# Reworking a helical minibinder for a cyclophilin-like domain

The starting design is an 82-residue minibinder that rests its second and third helices against the strands and loops of its target, a cyclophilin TM1367-like domain-containing protein from Candidatus Nitrosocosmicus sp. SS. All structures and changes in binding described here are computed predictions, not measurements.

The target sequence, possibly one domain of the protein: MLLSGSNSSVSRISIELVINGVDILPAQLVRHLSPLTIRKIINSMPISGILHKFGDSFIYFQTDIKMGSEKSIGQFKKGDIAFSPQSSIFCIFLRDSITAQKFNLVGHMISSNLDILSSIKMGDQMTLRKSEIF

The starting binder: SDRVRRIREILAALDDPNLSPLKGFVTNLARQLVSGNLSPIKRKAAKRQLRQNAATLAEELRKAGHPEEAERLAEVVEEVTQ

Here is the predicted structure of the unmutated complex.
Amino acid sequence: MLLSGSNSSVSRISIELVINGVDILPAQLVRHLSPLTIRKIINSMPISGILHKFGDSFIYFQTDIKMGSEKSIGQFKKGDIAFSPQSSIFCIFLRDSITAQKFNLVGHMISSNLDILSSIKMGDQMTLRKSEIF
Amino acid sequence: SDRVRRIREILAALDDPNLSPLKGFVTNLARQLVSGNLSPIKRKAAKRQLRQNAATLAEELRKAGHPEEAERLAEVVEEVTQ
């Protein structure tokens, strides 16, 4: 069985969100959600940034990734992972949210326990990296 | 709009580049609320988000030594979110 232009064998990419080099949270990018955005994210990994909060709705960090709108949406669920084309930020939603701006949905946190993300402090850092599978 | 311009002028006192995305989000929320083109559900969400995130920026203004700008931000946000 060969990948002849099919996304089936690489449609879900396991990644890790590492907080301050210590806490490791598993997540998954899902190619069909935003294929071009996800390609740029994967090609840029590892990506690091300083964490910020947007109220109680999501946490984010700034990236150098340039990508336009791709199937962008304005409604998200707790654990959704998105990219903002306007701000070049990588976002993780802490609760179900309606946003005034549309973001490219790229994946989901695997764990439903997001308490550590809700408790981040100013200056905390996150690194996105590929999972060490195999 | 005059309210959006006032917010931009107030937030110019914060020059920390790490705050640039948040300043942009707050300015865009204010613009959307002033334009009047939001559905009732989106308007409610935008007001909540603007209040929360403008409060964060007001605290950053105070920490940076701009308590008068922090007060002016709170006043404009109240006008926008009435």
């Amino acid at each position: 069985m060969l990948l002849s232009g099919s996304n089936s064998s690489v449609s879900r990419i396991s990644i890790e969100l590492v907080i301050n080099g210590v806490d490791i949270l598993p997540a998954q990018l899902v190619r069909h959600l935003s294929p071009l955005t996800i390609r740029k994210i994967i090609n840029s990994m590892p990506i690091s940034g300083i964490l910020h909060k947007f109220g109680d709705s999501f946490i984010y960090f700034q990236t150098d990734i340039k990508m336009g709108s791709e199937k962008s949406i304005g409604q998200f669920k707790k654990g959704d992972i998105a990219f903002s084309p306007q701000s070049s930020i990588f976002c993780i939603f802490l609760r179900d949210s309606i946003t005034a701006q549309k973001f490219n949905l790229v994946g989901h946190m695997i764990s439903s326990n997001l308490d550590i993300l809700s408790s981040i402090k100013m200056g905390d850092q996150m690194t996105l990296r590929k999972s060490e599978i195999f | 709009s005059d309210r959006v311009r006032r917010i931009r002028e107030i937030l110019a006192a914060l020059d920390d580049p790490n705050l640039s995305p948040l300043k942009g989000f707050v300015t865009n929320l204010a613009r959307q609320l002033v334009s009047g083109n939001l559905s009732p559900i989106k308007r409610k969400a935008a007001k909540r988000q603007l209040r929360q995130n403008a409060a964060t920026l007001a605290e950053e203004l105070r920490k940076a030594g701009h308590p008068e700008e922090a007060e002016r931000l709170a006043e404009v946000v109240e006008e926008v979110t009435q």

Helix 2 supplies mostly nonpolar contacts, with the binder's F25 nestled among the target's F54, F58, I89, Q101 and F103. Helix 3 is more polar: its R48, Q52 and N53 meet the target loop containing G55 and D56. Each trial is compared with the baseline, the best design so far.

## 1. What does E71R do on helix 4?

E71R scores about level with the baseline and is not kept. Neither the glutamate nor the arginine makes lasting contact with the target, which probably explains why reversing this charge matters so little.

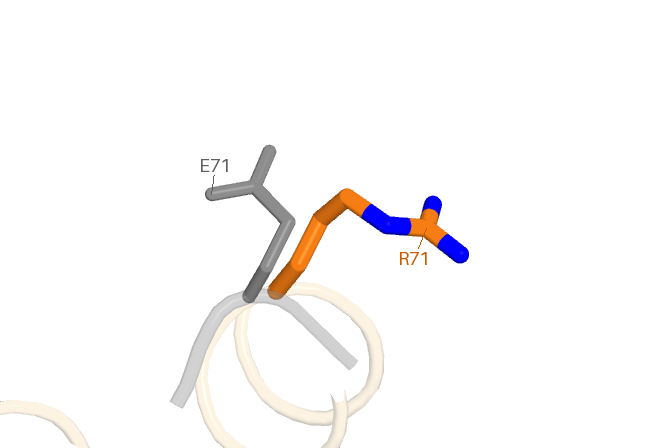
The binder's E71R, with the old side chain in gray and the new one in orange; target residues, blue in these close-ups, are too distant to be drawn here. The close-ups each come from a single predicted structure, whose polar contacts are dashed; the text counts only contacts that most of the models share.

## 2. How does E60R fare on helix 3?

E60R is predicted to destabilize the complex, so the baseline stands. The glutamate grazes the target's M122, while the arginine has no steady partner. Elsewhere, the binder's P21 gains contact with the target's S87, and its K42 with the target's I98. These changes do not explain the loss.

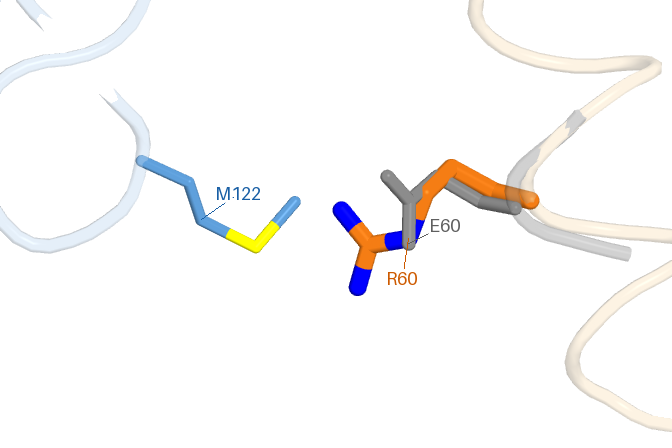
E60R on the binder, with the target's M122.

## 3. What happens with L22P in helix 2?

L22P brings a large predicted loss and is dropped. The leucine lies against the target's F54, but the proline variant cannot be placed reliably on the target. Proline lacks the backbone NH used in helical hydrogen bonds, so it may distort helix 2 as well as remove the leucine's contact.

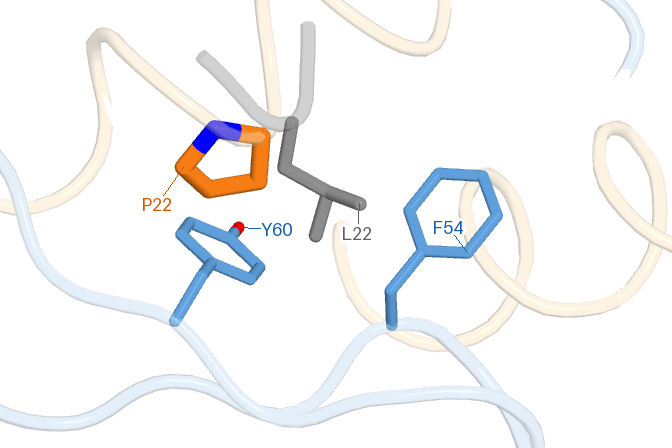
The binder's L22P beside target residues F54 and Y60.

## 4. What comes of two charge reversals, R8E+E60R?

The pair leaves predicted binding essentially unchanged, and neither substitution is kept. Binder position 8, on helix 1, has no steady target contact before or after, and position 60 brushes the target's M122 with either side chain. R8E seems to offset the loss from E60R alone, perhaps by restoring the binder's net charge.

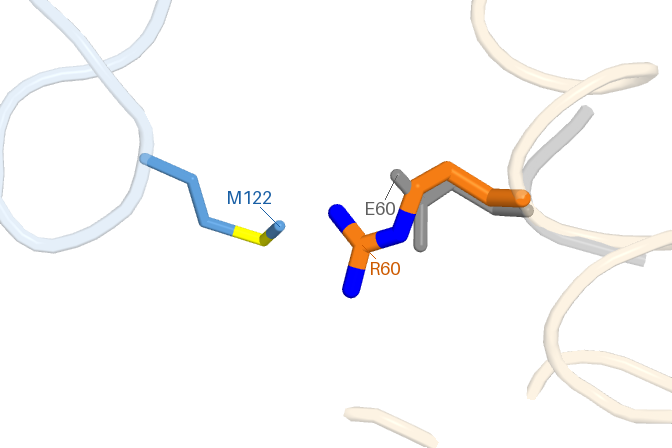
The E60R half of the pair, shown with the target's M122.

## 5. Does Q52D suit helix 3?

Q52D scores far below the baseline and is discarded. The binder's glutamine rests on the target's G55 and hydrogen bonds to its D56. The variant has no dependable placement, but a plausible explanation is that aspartate is shorter, cannot donate that hydrogen bond and brings a negative charge toward an acidic residue.

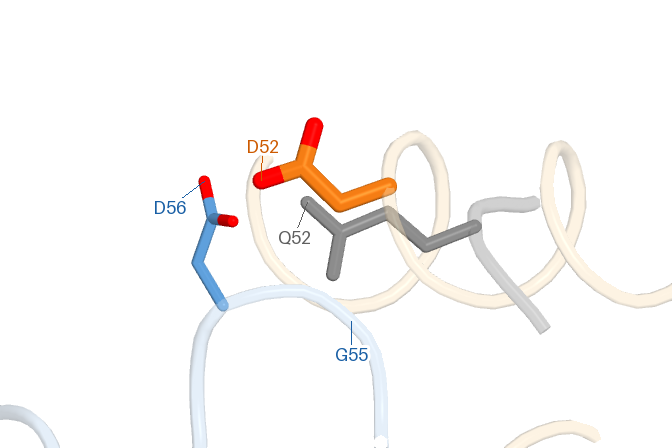
Q52D on the binder, alongside G55 and D56 of the target.

## 6. What follows from N53I, one position along?

N53I is expected to hurt binding badly, so asparagine stays. On helix 3, it touches the target's F54 and hydrogen bonds to the backbone of the target's G55. How the variant would sit is uncertain. Isoleucine offers nonpolar surface, but its side chain cannot make that bond, which may be the costly part.

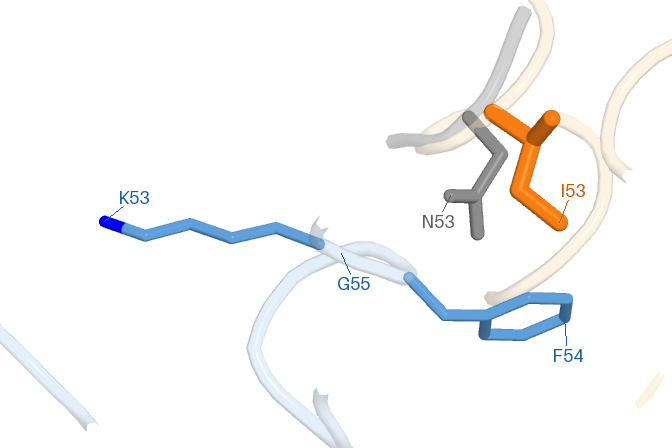
The binder's N53I with target residues K53, F54 and G55.

## 7. How does the binder respond to F25V+K63A?

Together they give a large predicted loss, and both are left behind. F25 on helix 2 fills the target patch around F54, F58 and F103, whereas K63 on helix 3 has no regular partner. No convincing bound arrangement emerges for the variant. Shrinking the aromatic ring to a valine is the likelier cause, though the pair does not isolate it.

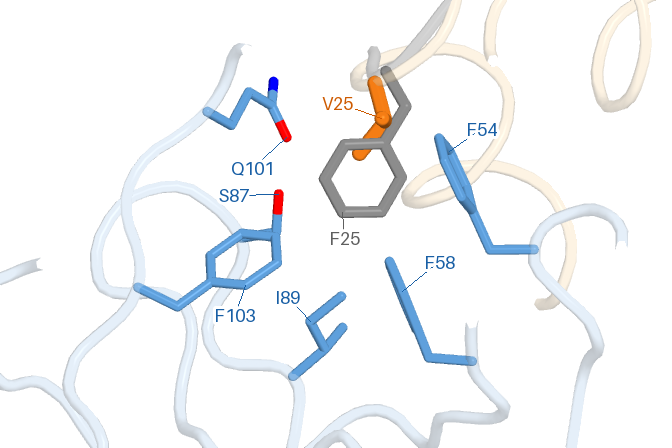
The binder's F25V among the target's F54, F58, S87, I89, Q101 and F103.

## 8. What difference does Q52E make?

Q52E is predicted to destabilize the complex severely and is not adopted. Glutamate matches the reach of the glutamine that meets the target's G55 and D56, yet this variant also lacks a reliable pose. With both acids faring poorly, length alone is an unlikely explanation. Repulsion from the target's D56, or loss of the amide donor, fits both.

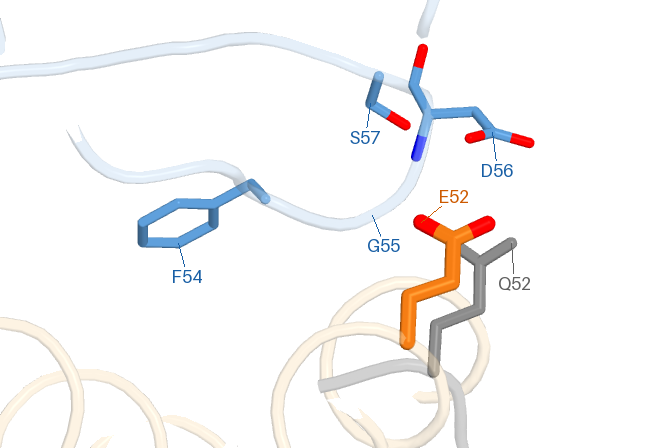
Q52E on the binder, near target residues F54, G55, D56 and S57.

## 9. Where does K42V+T56D take the design?

K42V+T56D scores far above the baseline and takes its place. Both substitutions lie on helix 3. The lysine only skims the target's I98, while valine settles against both I98 and A100. Binder position 56 makes no steady contact as threonine or aspartate.

A compact hydrophobic side chain plausibly suits those nonpolar loop residues better than a flexible, charged one. Still, the pair also makes the binder more negative, and neither substitution can be credited alone.

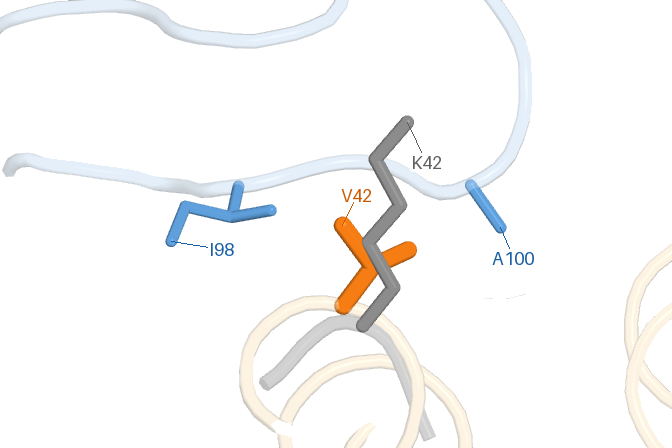
The binder's K42V with I98 and A100 of the target.

## 10. What is the effect of adding P21Y+Q52N?

This combination is expected to hurt greatly and is set aside. In the baseline, P21 on helix 2 sits against the target's Y60 and Q62, and Q52 on helix 3 against its G55. The variant's position is unresolved. Tyrosine may be too bulky, asparagine too short, or both.

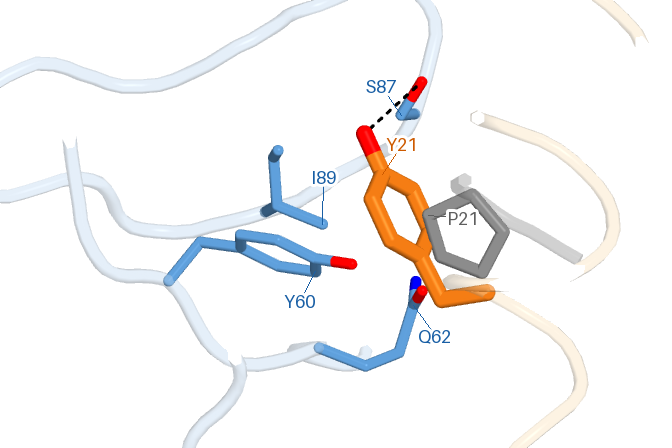
P21Y on the binder, with the target's Y60, Q62, S87 and I89.

## 11. How does L22N compare with the baseline?

L22N scores far below it, so leucine remains. The binder's L22 now makes only glancing contact with the target's F54 and Y60, which hardly accounts for so large an effect, and the variant gives no trustworthy pose to inspect. Asparagine, like proline, favors a helix less than leucine does, so local structure may matter along with nonpolar surface.

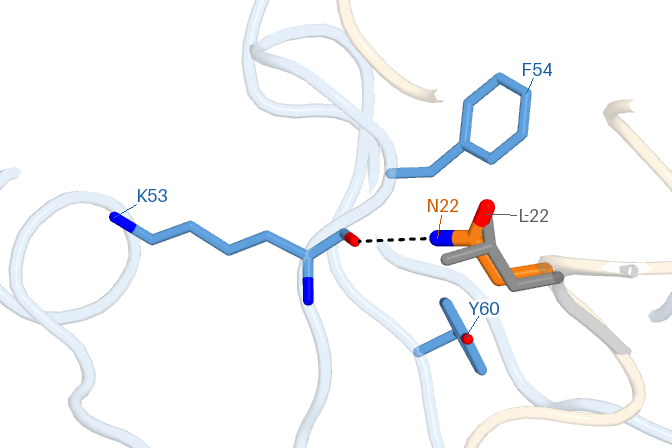
The binder's L22N next to target residues K53, F54 and Y60.

## 12. What does F25T do to the complex?

F25T is predicted to destabilize it sharply and is not retained. The binder's phenylalanine reaches the target's F54, F58, I89, Q101 and F103, while the threonine variant cannot be positioned with confidence. A small polar residue probably leaves this largely hydrophobic patch unfilled. This time the loss belongs to position 25 alone.

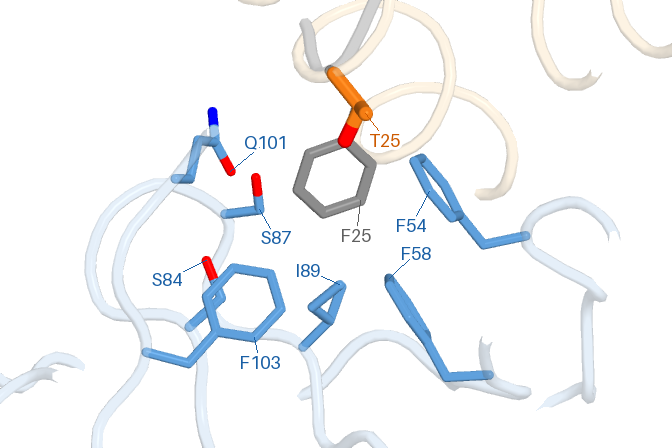
The binder's F25T amid the target's F54, F58, S84, S87, I89, Q101 and F103.

## 13. What if two amides change, as in Q32V+N53Y?

The result is a large predicted loss, and the baseline holds. Q32 on helix 2 hydrogen bonds to the target backbone at A100, as N53 on helix 3 does at G55. The variant's contacts are uncertain, but valine's side chain cannot hydrogen bond and tyrosine is much larger than asparagine. Either could be responsible.

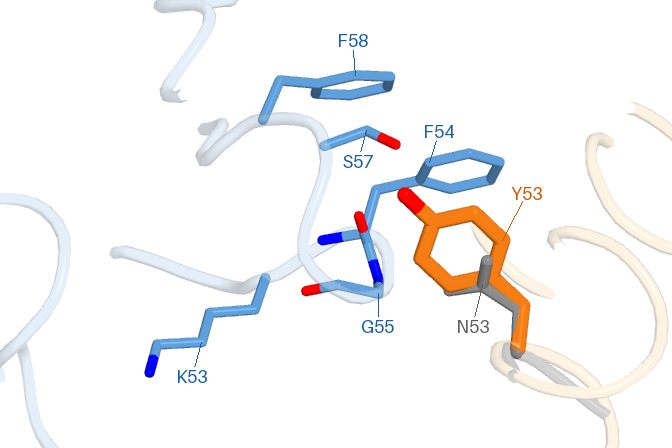
N53Y, with the variant laid onto the earlier design's pose, beside the target's K53, F54, G55, S57 and F58.

## 14. How does E60R behave alongside K42V+T56D?

Here E60R is predicted to stabilize the complex, and it joins the baseline. As in trial 2, a faint contact with the target's M122 gives way to no steady contact, so the interface does not explain the reversal. One possibility is that extra positive charge is more welcome now that K42V+T56D has made the binder more negative.

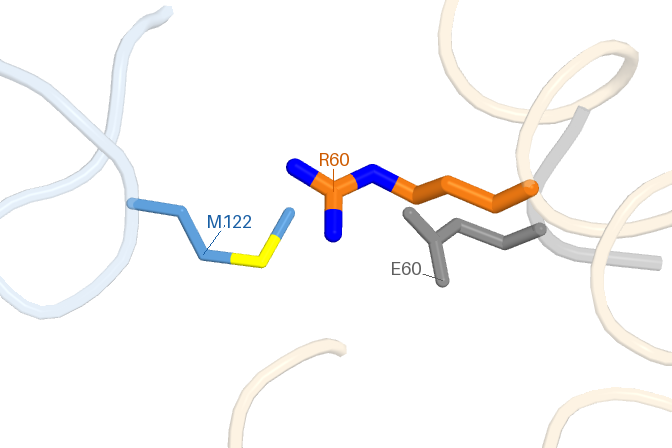
The binder's E60R, drawn with target residue M122.

## 15. What does N53S change?

N53S is expected to hurt substantially and is not carried forward. The binder's serine still touches the target's F54, but the hydrogen bond to the G55 backbone is gone. Taken with N53I, this suggests that the position needs a polar group with asparagine's reach and geometry.

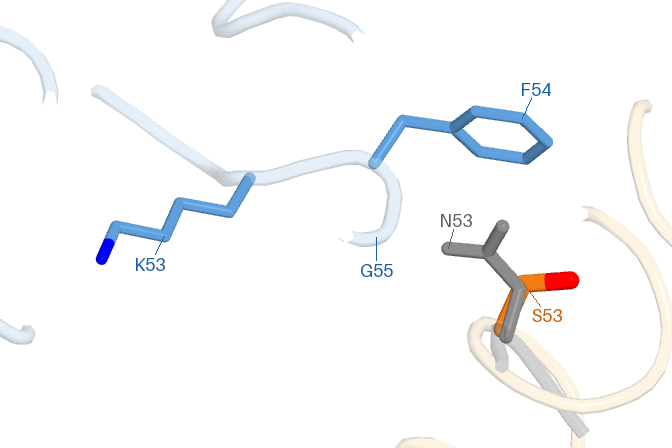
N53S on the binder, with K53, F54 and G55 of the target.

## 16. How does A45V play out on helix 3?

A45V scores far below the baseline, which keeps its alanine. Both side chains lean on the target's I98, but with valine the binder's Q52 loses a hydrogen bond to the backbone of the target's D56. The larger, branched residue may nudge helix 3 out of position, with effects two turns away.

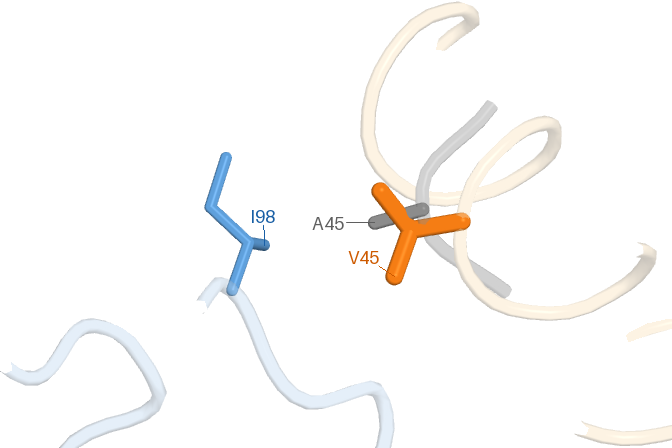
The binder's A45V beside the target's I98.

## 17. What is the outcome of R48N?

R48N gives a predicted loss, though a milder one than A45V, and is dropped. The arginine on helix 3 forms a salt bridge with the target's D56 while lying near its positively charged R95. Asparagine keeps no steady contact, so the salt bridge appears to be worth more than any relief from repulsion.

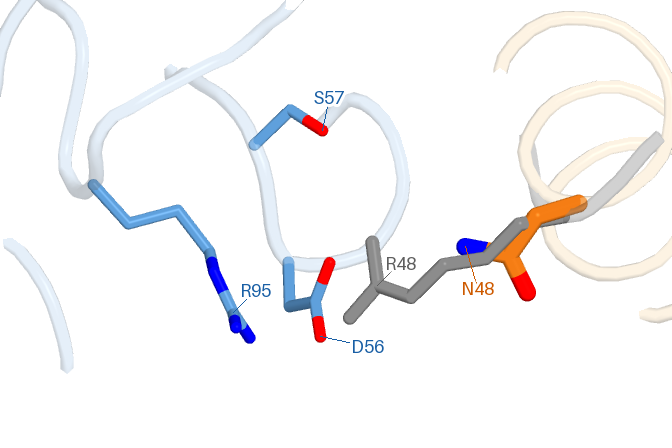
R48N on the binder, with target residues D56, S57 and R95.

## 18. What does P21T bring to helix 2?

P21T is expected to help and enters the baseline. Proline lies against the target's Y60, Q62 and I89. Threonine gives up I89, keeps Y60 and hydrogen bonds to Q62. Nearby, the binder's F25 trades the target's Q101 for Y60, and its L29 gains the target's F54. The predicted gain may come from the new bond, the adjusted packing or both.

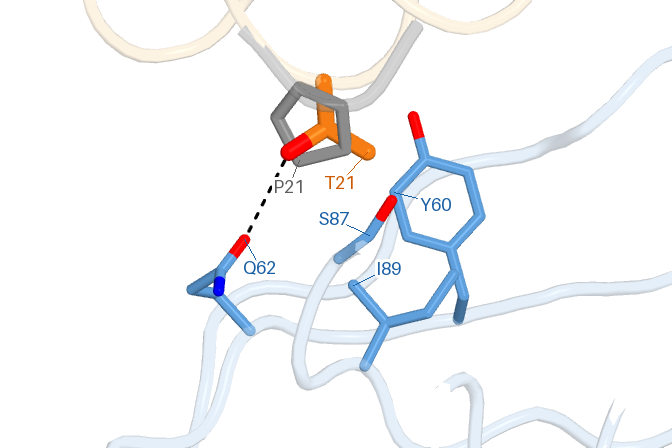
The binder's P21T with the target's Y60, Q62, S87 and I89.

## What does this target want from a binder?

The best design overall carries P21T+K42V+T56D+E60R. It scores far above the start, and its interface is predicted with confidence.

Its sequence: SDRVRRIREILAALDDPNLSTLKGFVTNLARQLVSGNLSPIVRKAAKRQLRQNAADLAERLRKAGHPEEAERLAEVVEEVTQ

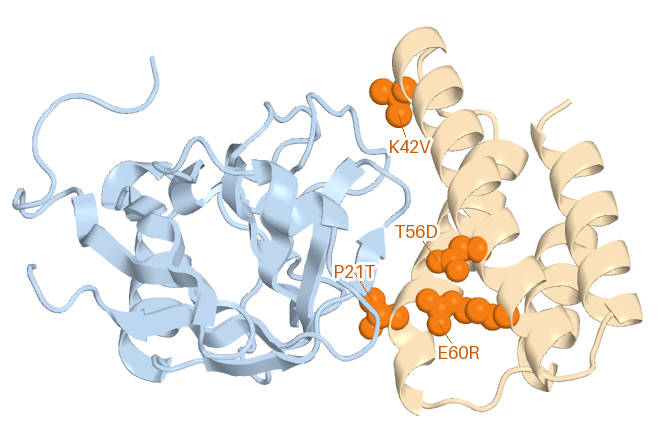
The whole final complex, with the target in pale blue, the binder in pale orange and the side chains that differ from the start as orange spheres.

On helix 2, the predictions favor a large aromatic residue at position 25, where phenylalanine covers the target's F54, F58, Y60 and I89. Around it, they favor leucine at 22 and a small hydrogen-bonding residue at 21, facing the target's Q62. The binder's L29 adds packing and its Q32 bonds to the target backbone at A100, though neither is tested alone.

On helix 3, the predictions favor arginine at 48 and glutamine at 52 opposite the target's D56, with asparagine at 53 reaching the target backbone at G55. The binder's Q49, never varied, bonds to the target backbone at I98. Near the target's I98 and A100, compact nonpolar residues appear to fit: alanine at 45 and valine at 42, the latter tested only with T56D. Arginine at binder position 60 is favored only in some sequence contexts.

The substitutions to avoid, on these predictions, are those that shrink the binder's F25, put proline or asparagine at 22, add bulk at 45, remove the salt bridge at 48, place an acid at 52 or give up the amide at 53.